Mutating a minibinder against a TlpA family protein disulfide reductase from Aquimarina

Target sequence: MKIKFLPYVLFLVTFLSNAQTNNTALKVGDEFPYFELETIDGHTVTSDDIRGKLVFFNLWFIHCKPCIDELPELNTLKDHYEDDVIFISATFENESDVKQFLLHTKFNFEYIATDAGPFLKNQIGNISYPKNFIIDYDGTIKAIKGGLPVKTVTTLDNKIVKKKSDYTYFARYLDDLINY

Starting binder sequence: DDDDEYYYYVDSMEDYLQRAERTKDENPDEAEMELEAHLNQLKEMLEEVDDDNPELAYYIKYLMKRIKRILREINQ

A model of the two together, with the target as the first chain:
Amino acid sequence: MKIKFLPYVLFLVTFLSNAQTNNTALKVGDEFPYFELETIDGHTVTSDDIRGKLVFFNLWFIHCKPCIDELPELNTLKDHYEDDVIFISATFENESDVKQFLLHTKFNFEYIATDAGPFLKNQIGNISYPKNFIIDYDGTIKAIKGGLPVKTVTTLDNKIVKKKSDYTYFARYLDDLINY
Amino acid sequence: DDDDEYYYYVDSMEDYLQRAERTKDENPDEAEMELEAHLNQLKEMLEEVDDDNPELAYYIKYLMKRIKRILREINQ
Repeated sequence: MKIKFLPYVLFLVTFLSNAQTNNTALKVGDEFPYFELETIDGHTVTSDDIRGKLVFFNLWFIHCKPCIDELPELNTLKDHYEDDVIFISATFENESDVKQFLLHTKFNFEYIATDAGPFLKNQIGNISYPKNFIIDYDGTIKAIKGGLPVKTVTTLDNKIVKKKSDYTYFARYLDDLINY
Repeated sequence: DDDDEYYYYVDSMEDYLQRAERTKDENPDEAEMELEAHLNQLKEMLEEVDDDNPELAYYIKYLMKRIKRILREINQ
């Protein structure tokens, strides 16, 4: 008995027509996407360069006020953890604009990647900014955090005020990973 | 409070959108990326503001509508 291929071919065409590429949001437990990014210092940073290391990966842009407002705390975080953690940022902004911006704004990360539009669009997807990823030694996403949260505190004169969190908001995730 | 920080952000958006309208044809991919980033931020703010501050919520919706209009023009 010879095989009837015509129904099988029609079935394959139907499945292929229903296939879609799905660029869904990254989740804790996912592998962080492959990257190869140009930094403002003229270097390239890649997924291979960070293999076997902890990574703090920040996504930002120049006109993102909450991104810019958190930079002092990110600088403090980097100063405390630079021996244990690689600090990378990426933006879709071009190199020239980022260099001009950094003449007046401190951002002390080891790798500041620019011109990352294709990476952000195709590998990260549609997100709100800032977005911070904490990446474990095996390349697995351990935390995904937006900007520093606001806390309610009571002042010494009994007024209730709101205050942005400091760098320790992120540090607790790094501490848990470093001690293993 | 949270609403005070939102007022700082939205106050800057009018000038930004005027610049984006003028420059979107020079670098449309970057303009699209930045406009989408702002749209997402405004969506998150709207979820936090809507019930308690209807005037700010209305202004956020106005800015979102303007961003969506510019994005449509980029994609023509």

All structures and binding outcomes described here came from computation, and none was measured.

1. The first step put serine in place of the binder's Asp1, which lay against the target's Lys162. The variant performed on a par with the starting design in silico, so that design remained the incumbent, the best so far. Ser1 found no lasting partner, and the binder's Glu30 lost contact with the target's Phe92. The contact at the tip of the chain was probably worth little, as is common for mobile termini.

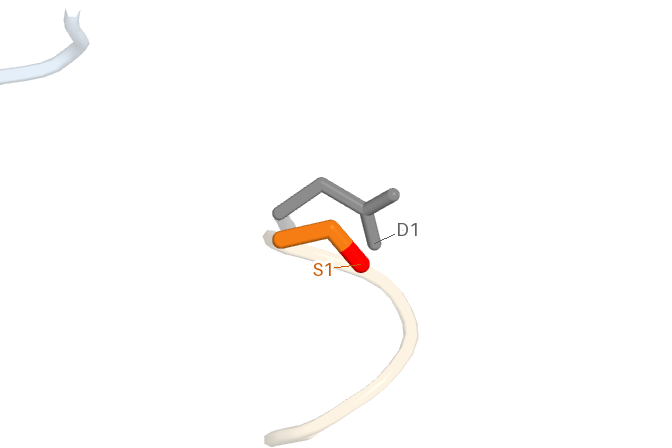
Serine in place of the binder's Asp1, with the old binder laid onto the new pose and no target residue near enough to draw; close-ups show old side chains in gray, new ones in orange and target residues in blue. These views use one predicted model apiece and draw its polar contacts as dashes; the discussion ignores those that don't recur across predictions.

2. Two mutations came together: threonine in place of Arg19 and histidine in place of Glu34. In the first helix, Arg19 only grazed the target's His63. In the second, Glu34 rested against the target's Phe61, His63 and Phe92, close to the like charge of Glu93. The pair was predicted to weaken binding and was dropped. The variant could not be placed on the target with confidence, so there were no new contacts to interpret. Glu34's closer involvement made its replacement the likelier cause, but this step could not separate the two.

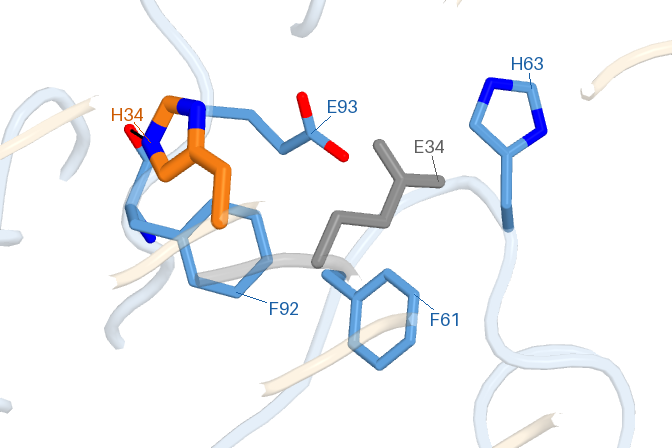
Histidine in place of the binder's Glu34, shown with the target's Phe61, His63, Phe92 and Glu93.

3. Next came histidine in place of Tyr8, which leaned on the target's Lys65, and glutamine in place of Arg19, at the edge of the target's His63. Expected affinity hardly moved, and the incumbent stayed. Neither new side chain kept a steady hold on the target, while the binder's His38 took over from Glu34 in touching His63. Both Tyr8 and Arg19 therefore seemed dispensable, which added to the suspicion around position 34 in step 2.

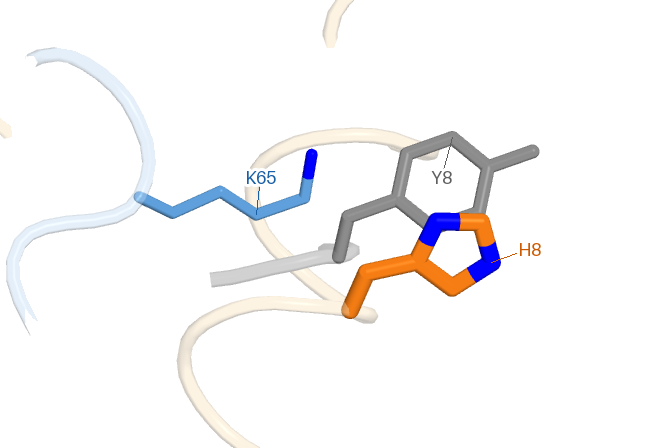
Histidine in place of the binder's Tyr8, beside the target's Lys65.

4. This step tried tryptophan in place of Glu34, the binder residue lying against the target's Phe61, His63 and Phe92 and near Glu93. The variant underperformed in silico and was set aside. Again no reliable pose emerged. An aromatic side chain might seem a natural match for aromatic neighbors, especially when it removes a like-charge pairing. Yet both rings tried here appeared in poorer designs, suggesting that the site accommodated a flexible chain more easily than a rigid ring.

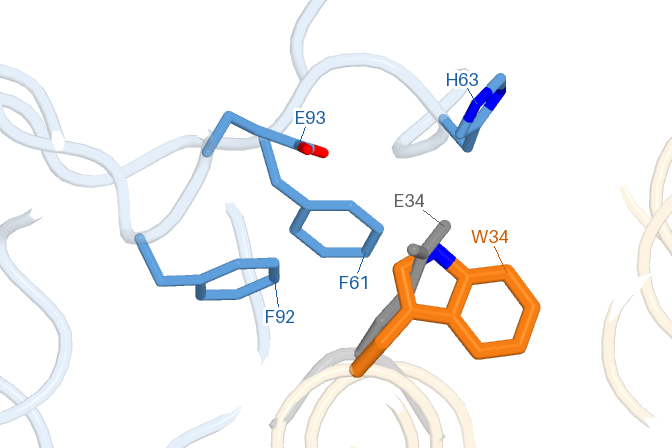
Tryptophan in place of the binder's Glu34, with the target's Phe61, His63, Phe92 and Glu93.

5. The binder's Asp2 formed a salt bridge with the target's Lys162, and this step put glutamate in its place. Predicted binding was essentially unchanged, and the mutation was not kept. Glu2 preserved the bridge and also packed against the lysine. With the charge conserved, one extra methylene group apparently mattered little.

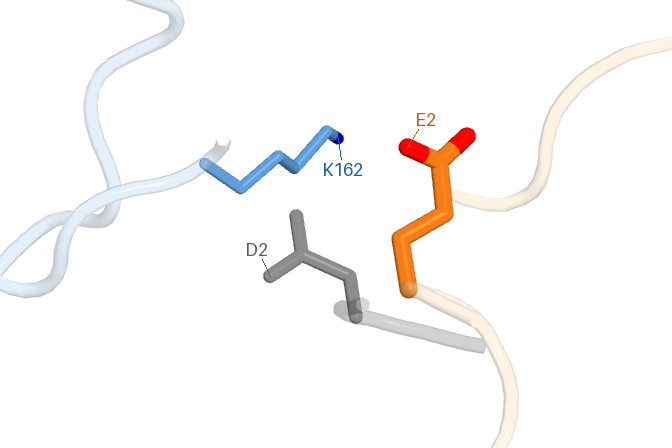
Glutamate in place of the binder's Asp2 near the target's Lys162, with the old binder laid onto the new pose.

6. Glutamine went in place of both Glu32 and Glu36 in the second helix, where they had brushed the target's Lys121 and Asn126, respectively. In silico the variant matched the incumbent without displacing it. Gln32 had no steady partner, and Gln36 settled against Asn126. Elsewhere, the binder's Glu30 left the target's Phe92, and its Glu34 left the target's His63. The two charges that were removed probably contributed little at this rim of the interface.

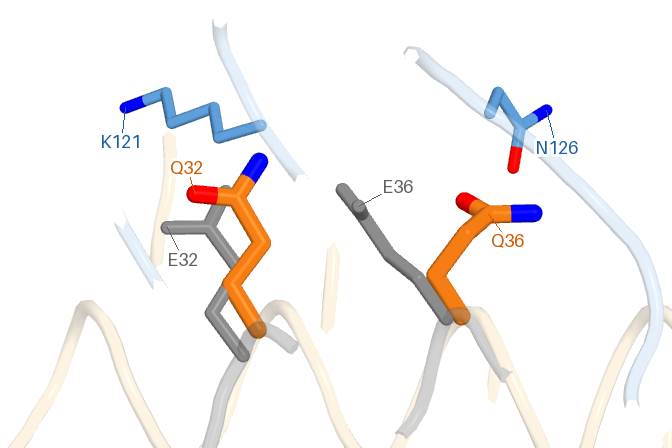
Glutamine in place of the binder's Glu32 and Glu36, with the target's Lys121 and Asn126.

7. This step combined asparagine in place of Glu30 with valine in place of Ala37. Glu30 touched the target's Phe92 near the acidic Glu93 and Asp97, while Ala37 nestled against the target's Phe61 and Tyr129. Together the mutations were expected to reduce affinity, and they were discarded. The modelled pose was too uncertain to read. A branched valine may have crowded the rings that alanine fitted against, although a contribution from Asn30 could not be excluded.

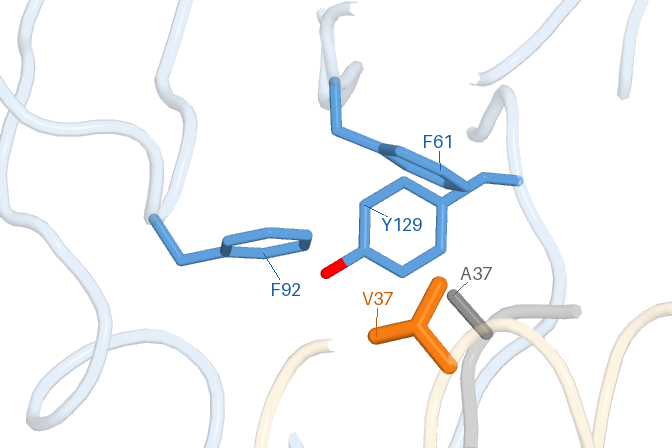
Valine in place of the binder's Ala37, among the target's Phe61, Phe92 and Tyr129.

8. Further along the second helix came valine in place of Gln41 and aspartate in place of Glu44. Gln41 had only skimmed the target's Tyr129, whereas Glu44 hydrogen-bonded to the target's Ser128. This variant outperformed the starting design in silico and became the incumbent, carrying both mutations forward. Val41 packed against the target's Phe61 and Pro66, while the shorter Asp44 gave up the hydrogen bond and merely brushed Ser128 and Tyr129. The binder's Tyr9, Ala37 and His38 gained contacts with the target's Lys65, Phe92 and His63, respectively, as its Glu30 and Glu34 let go of Phe92 and His63. Covering a nonpolar patch with a compact hydrophobic side chain was a plausible source of the gain, but neither mutation was tested alone.

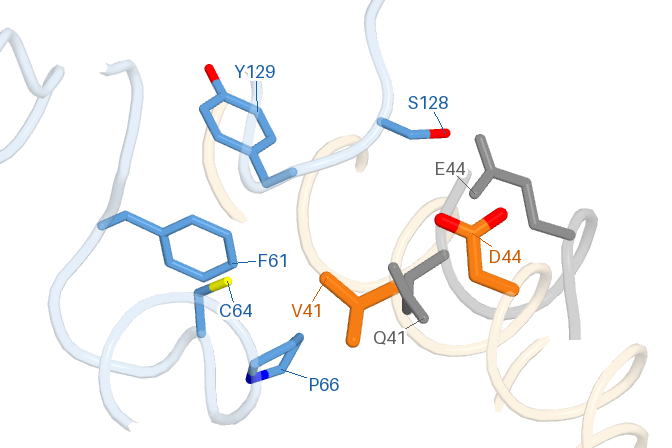
Valine in place of the binder's Gln41 and aspartate in place of its Glu44, with the target's Phe61, Cys64, Pro66, Ser128 and Tyr129.

9. Glycine was then tried in place of Asp44, which sat lightly against the target's Ser128 and Tyr129. The mutation was predicted to weaken binding, so Asp44 stayed. No trustworthy pose was obtained. Since position 44 had already done without its hydrogen bond, the cost may have lain within the binder: glycine makes the backbone more flexible and tends to destabilize a helix.

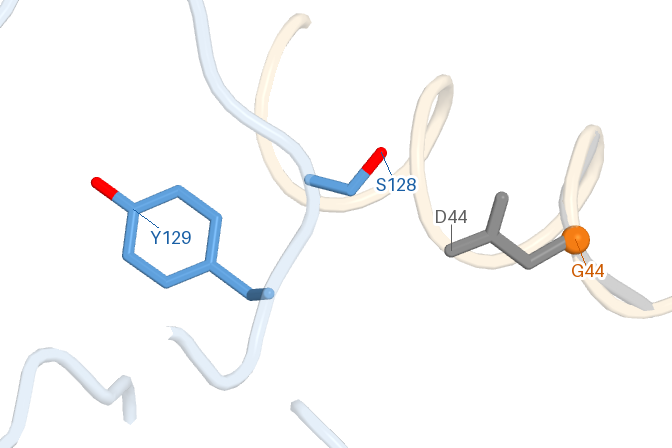
Glycine in place of the binder's Asp44 near the target's Ser128 and Tyr129, with the variant laid onto the earlier design's pose.

10. This step put phenylalanine in place of Met33, a second-helix residue that touched the target's Phe92, Gly117 and Lys121. The mutation was expected to enhance affinity greatly, and the variant became the incumbent. Phe33 lay against the target's Leu120 and Lys121. The first helix also engaged more closely: the binder's Glu5 formed a salt bridge with the target's Lys65, and Tyr9 packed on the target's His63 and hydrogen-bonded to its backbone. Meanwhile the binder's Asp2 and Asn40 stopped packing on the target's Lys162 and Ile127, respectively, and its Glu34 was no longer near the target's Glu93. A flat, rigid ring probably suited the leucine and the hydrocarbon stem of the lysine better than flexible methionine did, and may have helped seat the whole binder.

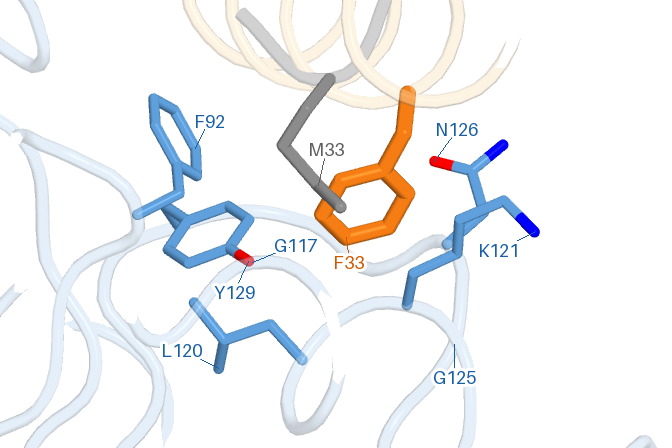
Phenylalanine in place of the binder's Met33, with the target's Phe92, Gly117, Leu120, Lys121, Gly125, Asn126 and Tyr129.

11. Isoleucine went in place of the binder's Glu30, which by then had no stable contact with the target. The computed outcome was a tie, leaving the incumbent unchanged. Ile30 reached the target's Gly117, Pro118 and Lys121. However, the binder's Asn40 lost its hydrogen bond to the target's Asn126, and its Val41 and Met45 came away from the target's Pro66. New packing at one end of the helix may have been offset by looser contact at the other.

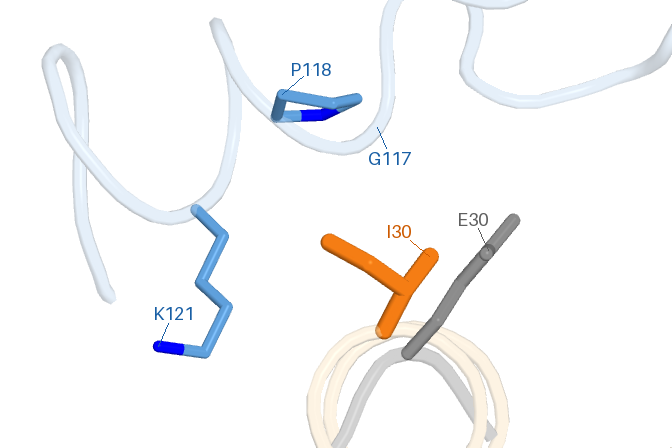
Isoleucine in place of the binder's Glu30, next to the target's Gly117, Pro118 and Lys121.

12. This step placed alanine in place of Val49, a binder loop residue with no steady target partner. The variant neither outperformed nor underperformed in silico and was not adopted. Ala49 also stayed clear of the target, so trimming this side chain presumably left the interface undisturbed.

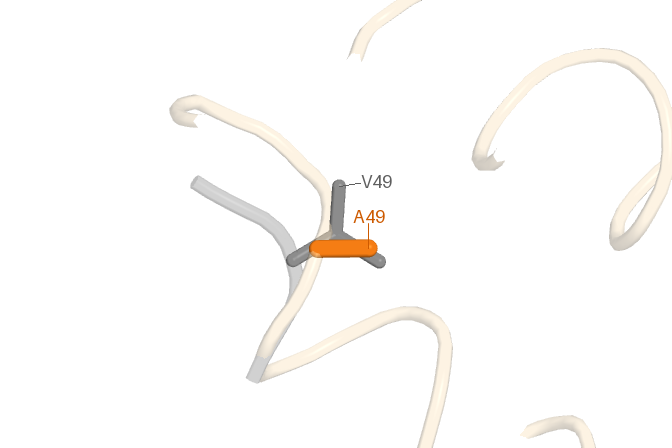
Alanine in place of the binder's Val49, with no target residue close enough to be drawn.

13. Threonine was put in place of Asp29, which lay early in the binder's second helix and just reached the target's Lys121. Predicted binding weakened sharply, and the mutation was rejected. Thr29 still grazed Lys121, and the only loss was a backbone hydrogen bond between the binder's Ser12 and the target's His63. These contacts did not explain so large an effect. Aspartate may have offered a longer-range attraction to the lysine or stabilized the start of its own helix.

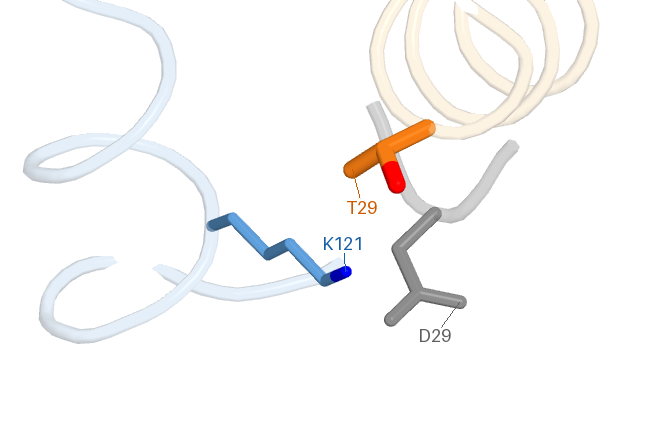
Threonine in place of the binder's Asp29, near the target's Lys121.

14. Lysine in place of Asp15 was paired with methionine in place of Phe33. Asp15, in the first helix, had no steady contact, while Phe33 rested on the target's Leu120 and Lys121. The variant underperformed by a wide margin in silico, and neither mutation was kept. Lys15 found no partner, Met33 turned to the target's Phe92 and Gly117, and the binder's Met45 lost the target's Pro66. Given step 10, losing the ring was the likely main cause, though the charge reversal at position 15 could have added to it.

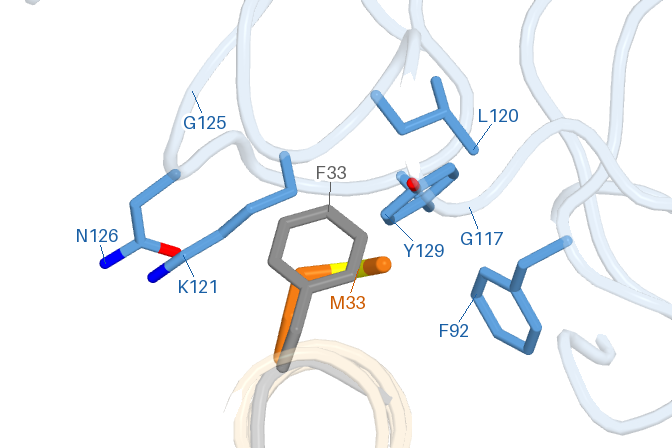
Methionine in place of the binder's Phe33, with the target's Phe92, Gly117, Leu120, Lys121, Gly125, Asn126 and Tyr129.

15. Methionine in place of Phe33 was next combined with glycine in place of Val41. Phe33 covered the target's Leu120 and Lys121, and Val41 sat against the target's Phe61, Cys64 and Pro66. The pair was expected to reduce affinity severely, so the incumbent stood. Met33 packed only on the target's Phe92, Gly41 scarcely reached the target's Ser128, and the binder shifted. Its Glu5 lost the salt bridge to the target's Lys65, and its Tyr9 lost the hydrogen bond to the target's His63. New contacts from the binder's Tyr8 and Tyr16 to Lys65, and from Tyr9 to Pro66, did not compensate. Removing both hydrophobic anchors probably let the binder slide, but glycine's share could not be isolated.

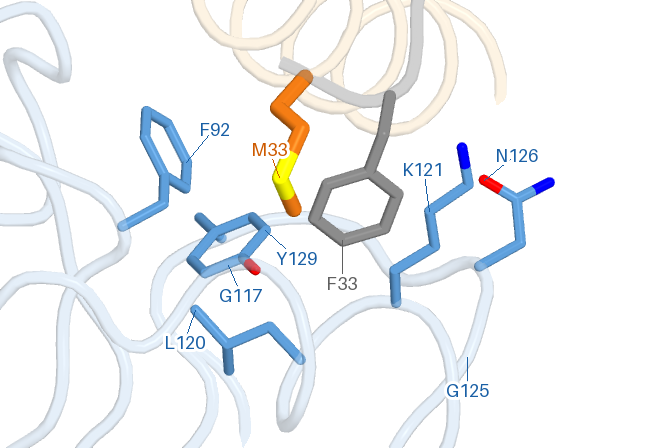
Methionine in place of the binder's Phe33 in the variant also carrying Gly41, with the target's Phe92, Gly117, Leu120, Lys121, Gly125, Asn126 and Tyr129.

16. This step put asparagine in place of the binder's Ala37, which was tucked against the target's Phe61, Phe92 and Tyr129. The mutation was predicted to weaken binding greatly and was not retained. Asn37 touched the same rings, so the difference probably lay in fit and chemistry. Burying an amide without hydrogen-bond partners is costly, and asparagine is also larger than alanine. Limited room would account for both this result and the valine variant of step 7.

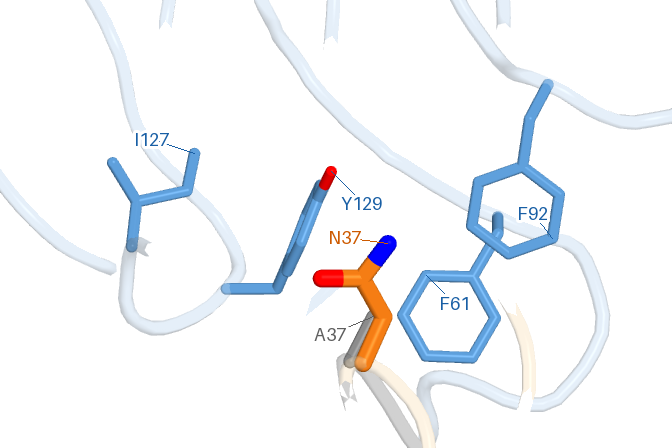
Asparagine in place of the binder's Ala37, with the target's Phe61, Phe92, Ile127 and Tyr129.

The best design overall was the one from step 10, with phenylalanine in place of Met33, valine in place of Gln41 and aspartate in place of Glu44. It far outperformed the starting design in silico, and its interface was predicted with confidence.

Final binder sequence: DDDDEYYYYVDSMEDYLQRAERTKDENPDEAEFELEAHLNVLKDMLEEVDDDNPELAYYIKYLMKRIKRILREINQ

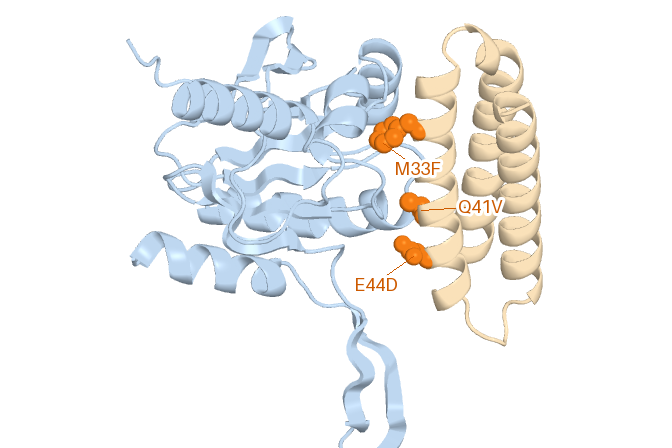
The whole final complex, with the target in pale blue, the binder in pale orange and the side chains that differ from the start as orange spheres.

For this target, the predictions favored a second helix with nonpolar side chains of well-matched size: an aromatic ring at binder position 33 against the target's Leu120 and Lys121, a small alanine at 37 among Phe61, Phe92 and Tyr129, and a compact hydrophobic residue at 41 against Phe61, Cys64 and Pro66. The evidence was most direct for 33 and 37. Around this core, the binder's Glu34 and His38 met the target's Phe92, its Asn40 hydrogen-bonded to the target's Asn126, and its Met45 lay on the target's Lys65 and Pro66.

In the first helix, the binder's Tyr9, Ser12, Met13 and Tyr16 gathered around the target's His63, with Tyr9 and Ser12 supplying hydrogen bonds, while its Glu5, Tyr6 and Tyr9 held the target's Lys65. These contacts belonged to the favored model but were not tested by mutation.

The predictions also favored keeping aspartate at binder position 29 and avoiding rings at 34, larger or polar side chains at 37, and glycine at 44 and probably 41. The mutations tried at the binder's first two residues, at 8, 32 and 36, and at loop position 49 made little computed difference.